The target is the polymerase beta nucleotidyltransferase domain-containing protein.
Target sequence: MELEKLPKSIQDELNIAKEIILTAGAKEIYIFGSIARGDYSDNSDIDLAIIGLEKSKFFHVYGELLEKLRHDIDVIGLDYDNEFSTELKKSGTLIRVA
Starting nanobody, the first parent sequence, numbered sequentially along the chain: QVQLVESGGSLVQPGGSLRLSCAASGRTLRKSFWGWFRQAPGKEREFVAAISPKGRSTNYADSAKGRFTLSRDNTKNTVYLQMNSLKPDDTAVYYCAALASRREVSDDEELEYWGQGTQVTVSS

The two are predicted to dock like this:
Amino acid sequence: MELEKLPKSIQDELNIAKEIILTAGAKEIYIFGSIARGDYSDNSDIDLAIIGLEKSKFFHVYGELLEKLRHDIDVIGLDYDNEFSTELKKSGTLIRVA
Amino acid sequence: QVQLVESGGSLVQPGGSLRLSCAASGRTLRKSFWGWFRQAPGKEREFVAAISPKGRSTNYADSAKGRFTLSRDNTKNTVYLQMNSLKPDDTAVYYCAALASRREVSDDEELEYWGQGTQVTVSS
């Protein structure tokens, strides 16, 4: 999937999210869900998977995303060793964006 | 306006179990990030557990991992923290917090909500 084909609104919000998340200390950021599958619209949720963000910082990072973005956001820690992250790595579509 | 109310805090013996509840009033927070935090006397508030906005992922502080389980019931607008194998070090005031989606609240409402806290005391 080519990121530059995404609606401008989604591209702009991904750039904002990348800056917030990386500034907080994350190492890697991926998109998943409808955007990663190419099944999206201008109002699609932005589903992000993160590696390297301390769990204690997650609440503040998500709060900043909610203040700055207009799309609904789901954020998960891909390296947090839970059932969802394991299944996502195994069978999901992940596209690295940072 | 959204209000969070914790309940379930109590005095319990080491090794015991408690279930904390946090209910939101005012409106349903289906796409919200929920978290539990705690603060012991003389210590900074620390992260305990959180559930992602769609409820697909839960994360725990190392001190809680394996002993605490966070769950969410969107039909009741409530999150729960099941705490097992409690230790004296778990003694604290436990707070729930929610970060609401802008789409779930009015433009003039805050996005960040905190409960008043519920006391958990673990002692023999």
Every structure and every effect described here is computed, not measured: each effect rests on how a structure prediction model scores the interface.

What is the net effect on predicted binding when the parent sequence is altered to carry tyrosine in place of Ser101, in CDR3?
Result: No net effect is predicted, and the parent sequence stays as it is. The parent's Ser101 hydrogen-bonds to the target's Asp72. In the mutant, Tyr101 packs against Leu66 and Asp72 of the target, and its side chain hydrogen-bonds to the backbone of Ile73. Elsewhere, the binder's Arg102 gains a salt bridge with Glu67, while its Phe47 no longer packs on Ser56. The larger aromatic side chain probably trades one set of contacts for another of similar worth.

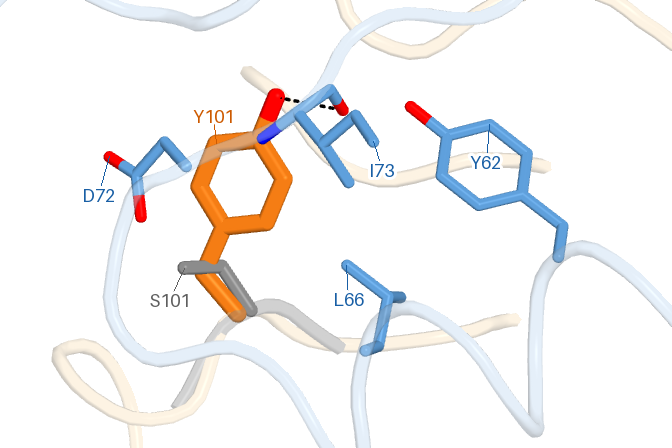
Tyrosine (orange) in place of the binder's Ser101 (gray), with Tyr62, Leu66, Asp72 and Ile73 of the target in blue. In every panel, a dashed line is a polar contact in that particular model; only those that persist from model to model count as bonds in the text.

Is formation of the modelled complex favoured or disfavoured by methionine in place of Ala100, the neighbouring CDR3 position?
Result: Neither; predicted binding is about the same, and the parent sequence is kept. Ala100 only grazes the target's Leu66, and the longer Met100 does no more. Around it, the binder's Arg103 picks up packing on His71, but Phe47 loses Ser56, Lys54 loses its packing on Asp45, and Leu111 loses Leu66. A longer nonpolar side chain likely adds little where it finds no surface to cover.

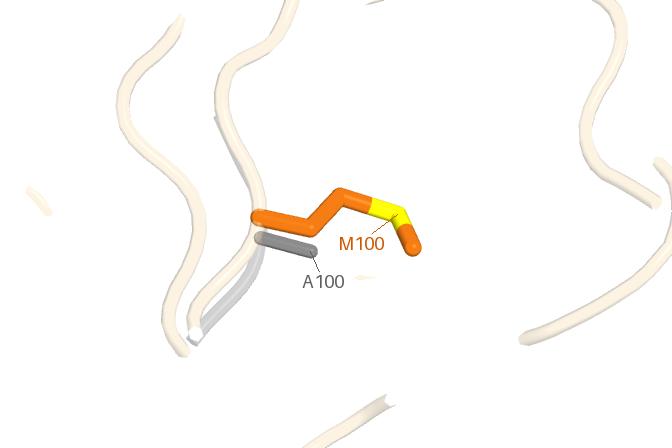
Methionine in place of the binder's Ala100, with no target residue close enough to be drawn.

For predicted binding to the target, is the mutant with proline in place of Leu99, also in CDR3, an upgrade or a downgrade?
Result: A downgrade; binding is predicted to be worse, so the substitution is dropped. In the parent sequence, Leu99 packs on the target's Phe59, Tyr62 and Gly63. With Pro99 the model cannot settle on a reliable placement of the binder, so there are no new contacts to compare. Proline is more rigid than leucine and may not let this part of the loop keep its shape, though that is only an inference.

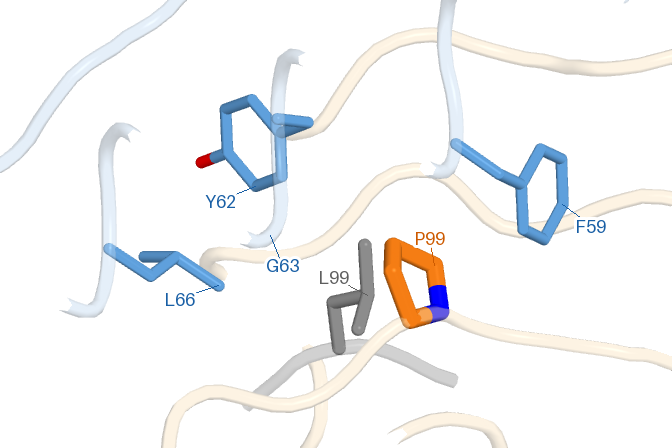
Proline in place of the binder's Leu99, near Phe59, Tyr62, Gly63 and Leu66 of the target.

What is the net effect on predicted binding when the parent sequence is altered to carry asparagine in place of Ser52, in CDR2?
Result: A net gain is predicted, and this mutant becomes the new parent sequence. Ser52 makes only glancing contact with the target's Asp74, Val75 and Ile76, whereas Asn52 forms a hydrogen bond to Asp74. The gain comes despite two losses, Phe47's packing on Ser56 and Lys54's packing on Asp45. The longer polar side chain probably helps by reaching the acidic Asp74.

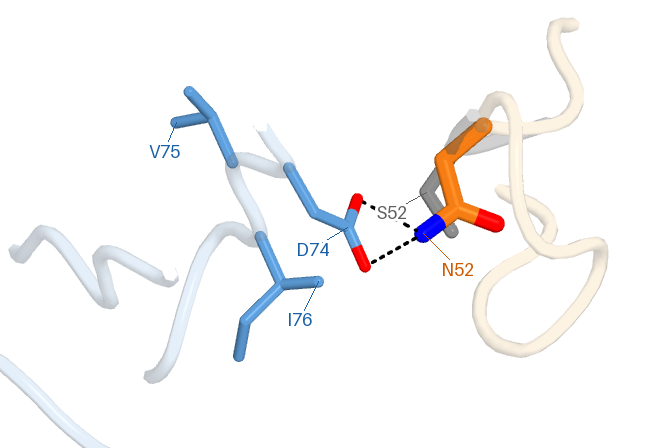
Asparagine in place of the binder's Ser52, beside Asp74, Val75 and Ile76 of the target.

Is formation of the modelled complex favoured or disfavoured by alanine in place of Pro53, next along CDR2?
Result: Neither; predicted binding hardly moves, and the parent sequence, now with Asn52, is retained. Pro53 packs against the target's Tyr62. The smaller Ala53 has only light contact with Tyr62, Ile73 and Asp74. The proline's packing therefore seems to contribute little that alanine cannot spare.

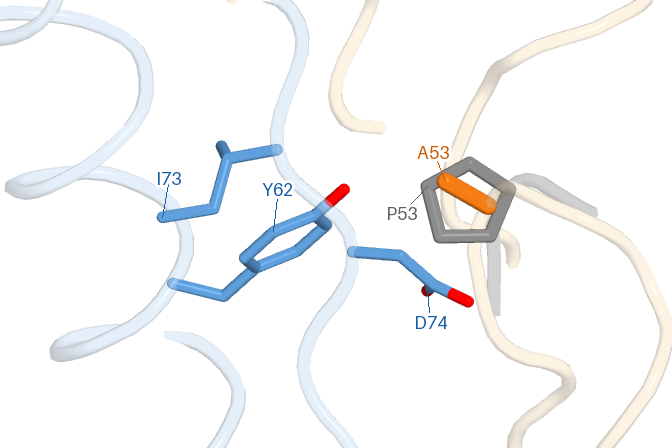
Alanine in place of the binder's Pro53, near Tyr62, Ile73 and Asp74 of the target.

For predicted binding to the target, is the mutant with arginine in place of Ser101 an upgrade or a downgrade?
Result: Neither; it is a sideways move, and the substitution is not carried forward. In this parent sequence Ser101 only brushes the target's Asp72. Arg101 forms a salt bridge with it, as opposite charges allow, but the binder's Arg103 loses its own packing on the same residue. The new charge pair may partly duplicate what nearby positive side chains already supply.

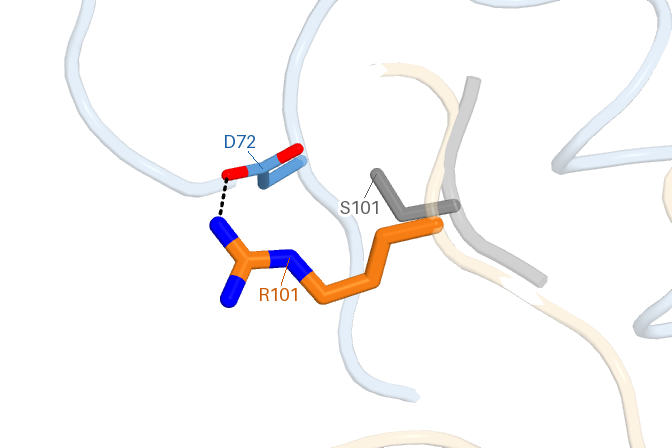
Arginine in place of the binder's Ser101, beside Asp72 of the target.

What is the net effect on predicted binding when the parent sequence is altered at four positions at once, with leucine in place of Phe33 (CDR1), tyrosine in place of Asn52, arginine in place of Ser57 (both CDR2) and glycine in place of Leu99 (CDR3)?
Result: A large net loss is predicted, and the parent sequence stands. Before the change, Phe33 packs on the target's Phe58, Phe59 and Tyr62; Asn52 hydrogen-bonds to Asp74; Ser57 packs on Ile76 and hydrogen-bonds to Asn82; and Leu99 packs on Phe59, Tyr62, Gly63 and Leu66. Afterwards the model gives no dependable placement for any of the four new residues. Glycine has no side chain to replace leucine's nonpolar packing, which may contribute, but the mutant cannot show which substitution does the harm.

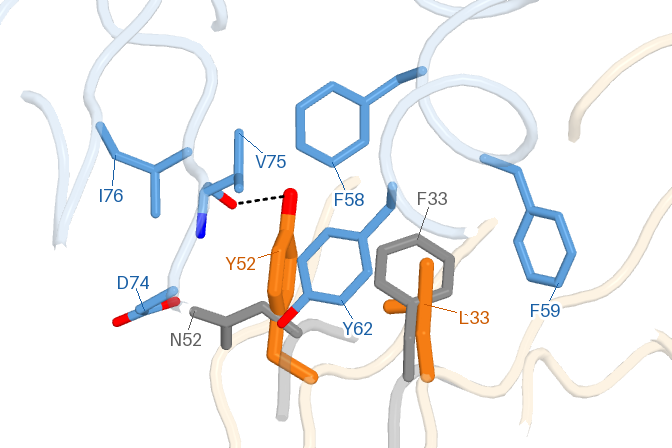
Tyrosine in place of the binder's Asn52 and leucine in place of its Phe33, with Phe58, Phe59, Tyr62, Asp74, Val75 and Ile76 of the target.

Is formation of the modelled complex favoured or disfavoured by valine in place of Phe33, in CDR1?
Result: Favoured; binding is predicted to improve, and Val33 joins Asn52 in the new parent sequence. Phe33 packs on the target's Phe58, Phe59 and Tyr62. Val33 keeps Phe59 and Tyr62, gives up Phe58 and adds Leu66. The binder's Asn52 now packs on Phe58 and Tyr62, and Phe47 packs on Ser56. Against that, Lys54 loses its salt bridge with Asp47, Asn59 its hydrogen bond to Asn82, and Tyr60 its backbone hydrogen bond to Lys55. A smaller side chain that is still nonpolar may suit this greasy patch while leaving room for its neighbours.

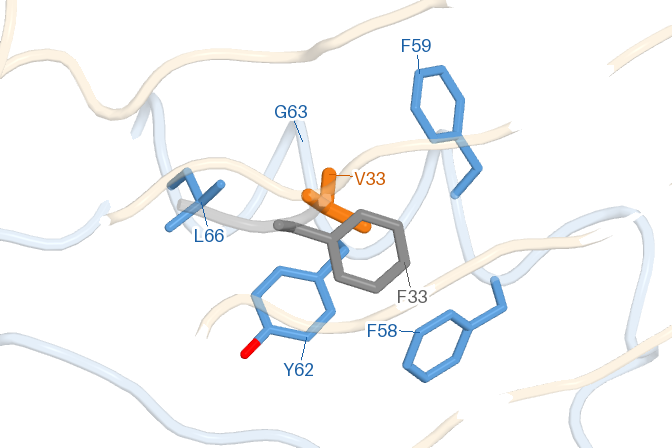
Valine in place of the binder's Phe33, among Phe58, Phe59, Tyr62, Gly63 and Leu66 of the target.

For predicted binding to the target, is the mutant with serine in place of Asn52 (CDR2), and arginine in place of Leu99, valine in place of Ala100 and tyrosine in place of Ser101 (all CDR3), an upgrade or a downgrade?
Result: An upgrade; binding is predicted to be better, and all four substitutions enter the parent sequence. Ser52 keeps the packing on the target's Phe58 and Tyr62 but loses Asn52's hydrogen bonds to Asp74 and to the backbone of Val75. Arg99 retains Leu99's packing on Phe59 and Gly63, and adds a side-chain hydrogen bond to the backbone of Gly63 and a salt bridge with Glu67. Val100, like Ala100, only skims Leu66. Tyr101 keeps Ser101's packing on Leu66, adds Asp72, and hydrogen-bonds to the backbone of Ile73. The binder's Arg56 also gains a salt bridge with Asp47. Arginine's positive charge suits Glu67, but the gain belongs to the group, not to any one member.

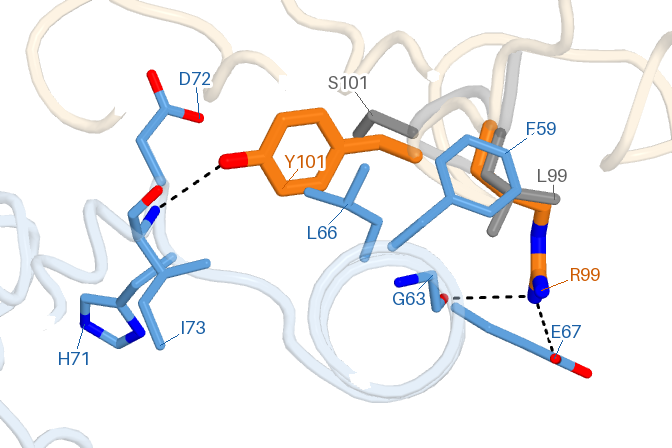
Arginine in place of the binder's Leu99 and tyrosine in place of its Ser101, with Phe59, Gly63, Leu66, Glu67, His71, Asp72 and Ile73 of the target.

What is the net effect on predicted binding when the parent sequence is altered to carry aspartate in place of Ser106, further along CDR3?
Result: No net effect is predicted, and the parent sequence is unchanged. Neither Ser106 nor Asp106 has a lasting contact with the target, so the added negative charge probably has little to act on.

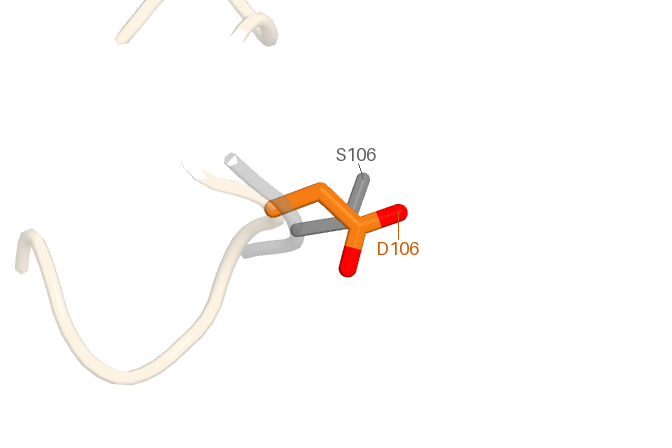
Aspartate in place of the binder's Ser106, with no target residue close enough to be drawn.

Is formation of the modelled complex favoured or disfavoured by tyrosine in place of Ser52, glutamate in place of Lys54, lysine in place of Arg56 (all CDR2) and asparagine in place of Tyr101 (CDR3)?
Result: Strongly disfavoured, by prediction, and the parent sequence is kept. Tyr52 packs on the target's Phe58 and Tyr62, just as Ser52 does. Lys54 has a salt bridge with Asp45 and packs on Asp74; Glu54 holds no stable contact. Arg56 bridges Asp47 and Asp74 and packs on Phe84, while Lys56 keeps only Asp74. Asn101 keeps Leu66 but loses Asp72 and the backbone of Ile73. New contacts, a salt bridge from Arg99 to Glu64 and a backbone hydrogen bond from Tyr60 to Lys55, do not compensate. Placing a negative charge at position 54, near acidic target residues, is a likely contributor, but the four effects cannot be separated.

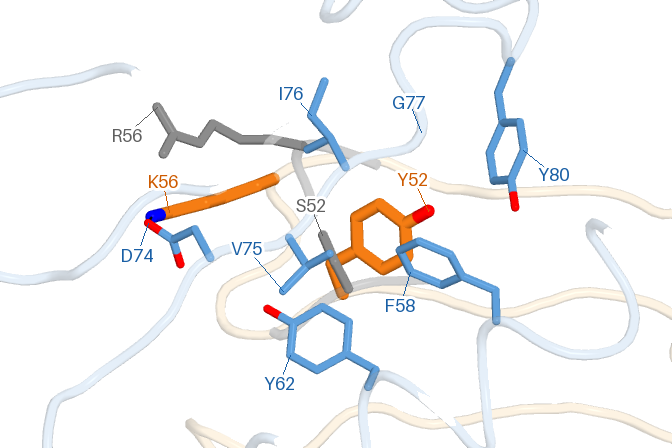
Lysine in place of the binder's Arg56 and tyrosine in place of its Ser52, with Phe58, Tyr62, Asp74, Val75, Ile76, Gly77 and Tyr80 of the target.

For predicted binding to the target, is the mutant with aspartate in place of Glu104, in CDR3, an upgrade or a downgrade?
Result: Neither; it is a sideways move, and the parent sequence remains. Glu104 has no steady contact with the target, and neither does Asp104. The substitution keeps the negative charge and shortens the side chain, which probably matters little at a position away from the contact surface.

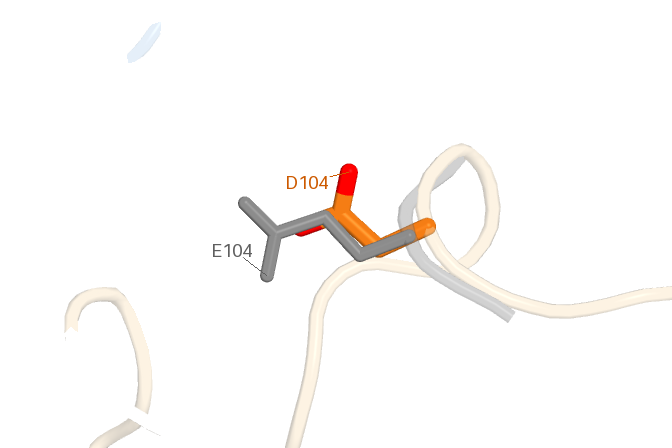
Aspartate in place of the binder's Glu104, with no target residue close enough to be drawn.

What is the net effect on predicted binding when the parent sequence is altered to carry proline in place of Tyr101, in CDR3?
Result: No net effect is predicted, and Tyr101 stays. Tyr101 packs on the target's Leu66 and Asp72 and hydrogen-bonds to the backbone of Ile73. Pro101 retains only Leu66. The lost polar contacts appear to be worth little here, perhaps because the nonpolar contact survives.

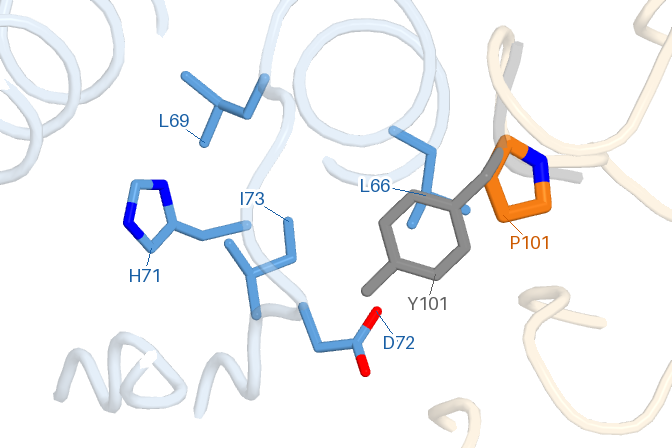
Proline in place of the binder's Tyr101, near Leu66, Leu69, His71, Asp72 and Ile73 of the target.

Is formation of the modelled complex favoured or disfavoured by leucine in place of Pro53, leucine in place of Arg56 (both CDR2), tyrosine in place of Ala98 and leucine in place of Tyr101 (both CDR3)?
Result: Strongly disfavoured, by prediction, so none of the four is carried forward. Pro53 packs on the target's Tyr62; Leu53 packs on Asp72 and Ile73, and its backbone hydrogen-bonds to Tyr62 and Asp74. Leu56 packs on Phe32, Asp74 and Phe84 but has neither of Arg56's salt bridges, to Asp47 and Asp74. Tyr98 touches Phe59 as lightly as Ala98 did, and Leu101 keeps only Leu66. An uncharged leucine cannot replace arginine's charge pairing, which may explain part of the loss, though the group leaves this unproven.

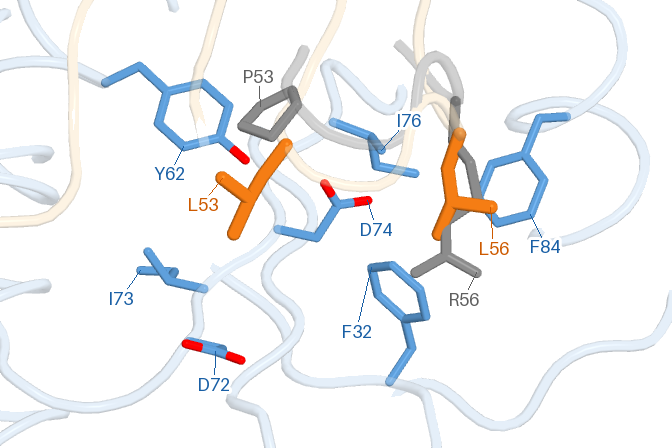
Leucine in place of the binder's Arg56 and of its Pro53, with Phe32, Tyr62, Asp72, Ile73, Asp74, Ile76 and Phe84 of the target.

For predicted binding to the target, is the mutant with tyrosine in place of Arg56, in CDR2, an upgrade or a downgrade?
Result: A downgrade; binding is predicted to be worse, and Arg56 is kept. Tyr56 still packs on the target's Phe84, but the salt bridges with Asp47 and Asp74 are gone. The binder's Lys54 gains a salt bridge with Asp47, and Ala50 packs on Phe58, without making up the difference. With only one substitution involved, the likely reason is the lost positive charge facing two aspartates.

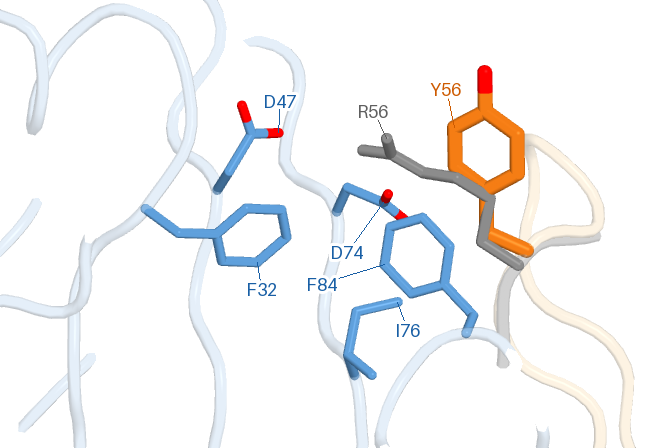
Tyrosine in place of the binder's Arg56, near Phe32, Asp47, Asp74, Ile76 and Phe84 of the target.

What is the net effect on predicted binding when the parent sequence is altered to carry arginine in place of Lys31 (CDR1), asparagine in place of Thr58, glycine in place of Asn59 (both CDR2) and lysine in place of Arg99 (CDR3)?
Result: No net effect is predicted, and the parent sequence holds. Arg31 keeps Lys31's salt bridge with the target's Asp72, and Asn58 keeps Thr58's backbone hydrogen bond to Asn82. Gly59 only grazes Lys55 and Tyr80, where Asn59 packs on both. Lys99 still packs on Phe59 and Gly63, but exchanges Arg99's salt bridge with Glu67 and hydrogen bond to the Gly63 backbone for a hydrogen bond to His60. Positive charge is conserved at positions 31 and 99, which may be why the group is tolerated.

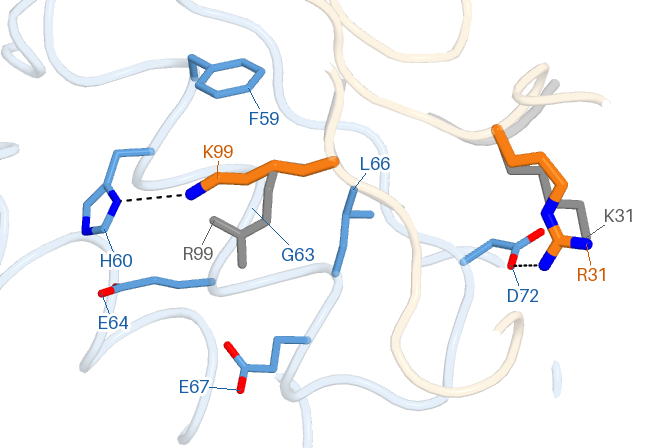
Lysine in place of the binder's Arg99 and arginine in place of its Lys31, with Phe59, His60, Gly63, Glu64, Leu66, Glu67 and Asp72 of the target.

Is formation of the modelled complex favoured or disfavoured by arginine in place of Lys31 (CDR1), proline in place of Ser57, serine in place of Asn59 (both CDR2) and glutamate in place of Arg99 (CDR3)?
Result: Strongly disfavoured, by prediction, and the parent sequence is kept. Arg31 again holds the target's Asp72. Pro57 has only slight contact with Asn82, losing Ser57's packing on Ile76 and hydrogen bond to the Gly77 backbone. Ser59 packs on Tyr80 and hydrogen-bonds to the backbone of Lys55. Glu99 still packs on Phe59 and Gly63 but loses the hydrogen bond to Gly63 and the salt bridge with Glu67. Putting a negative charge near Glu67 is probably unfavourable, but Pro57 may share the blame.

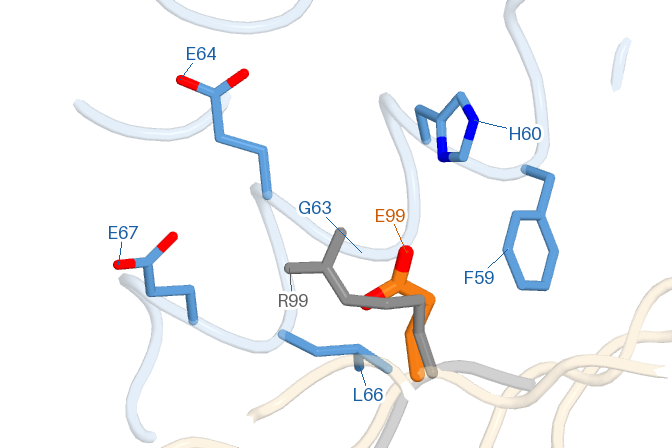
Glutamate in place of the binder's Arg99, near Phe59, His60, Gly63, Glu64, Leu66 and Glu67 of the target.

The best design overall is the parent sequence that carries Val33, Ser52, Arg99, Val100 and Tyr101; position 52 has returned to its original serine. Its binding is predicted to be far better than that of the starting nanobody.
Final sequence: QVQLVESGGSLVQPGGSLRLSCAASGRTLRKSVWGWFRQAPGKEREFVAAISPKGRSTNYADSAKGRFTLSRDNTKNTVYLQMNSLKPDDTAVYYCAARVYRREVSDDEELEYWGQGTQVTVSS

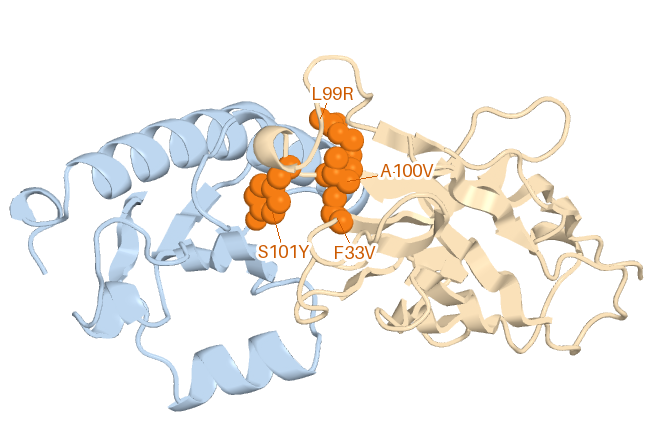
The whole final complex, with the target in pale blue, the binder in pale orange, and the side chains that differ from the start as orange spheres.

What, then, does this target want from a binder? The predictions favor positive charge facing its acidic residues, and compact nonpolar contact with Phe58, Phe59, Tyr62 and Leu66. Position 56 gives the clearest lesson: arginine pairs with Asp47 and Asp74, and tyrosine alone is predicted to weaken binding; lysine and leucine appear there only in losing groups. Lysine at 54 faces Asp45, and glutamate there belongs to a losing group. At 31, lysine or arginine can pair with Asp72.

At position 33, valine is predicted to be better than phenylalanine. At 99, arginine belongs to a winning group and lysine to a neutral one; proline is predicted to hurt by itself, while glycine and glutamate occur only in losing groups. Position 52 accepts serine or asparagine, but both groups containing tyrosine there lose. Serine at 57 is the safer choice, since arginine and proline were tried only in losing groups.

Other positions look forgiving. Proline and alanine are predicted to serve equally at 53, and position 101 tolerates serine, tyrosine, arginine or proline in the backgrounds where each was tested. Changes at 104 and 106, away from the target, are predicted to do little. The main things to avoid are removing the positive charge at 56 and placing proline at 99; negative charge at 54 or 99 is a reasonable further caution, not an isolated finding.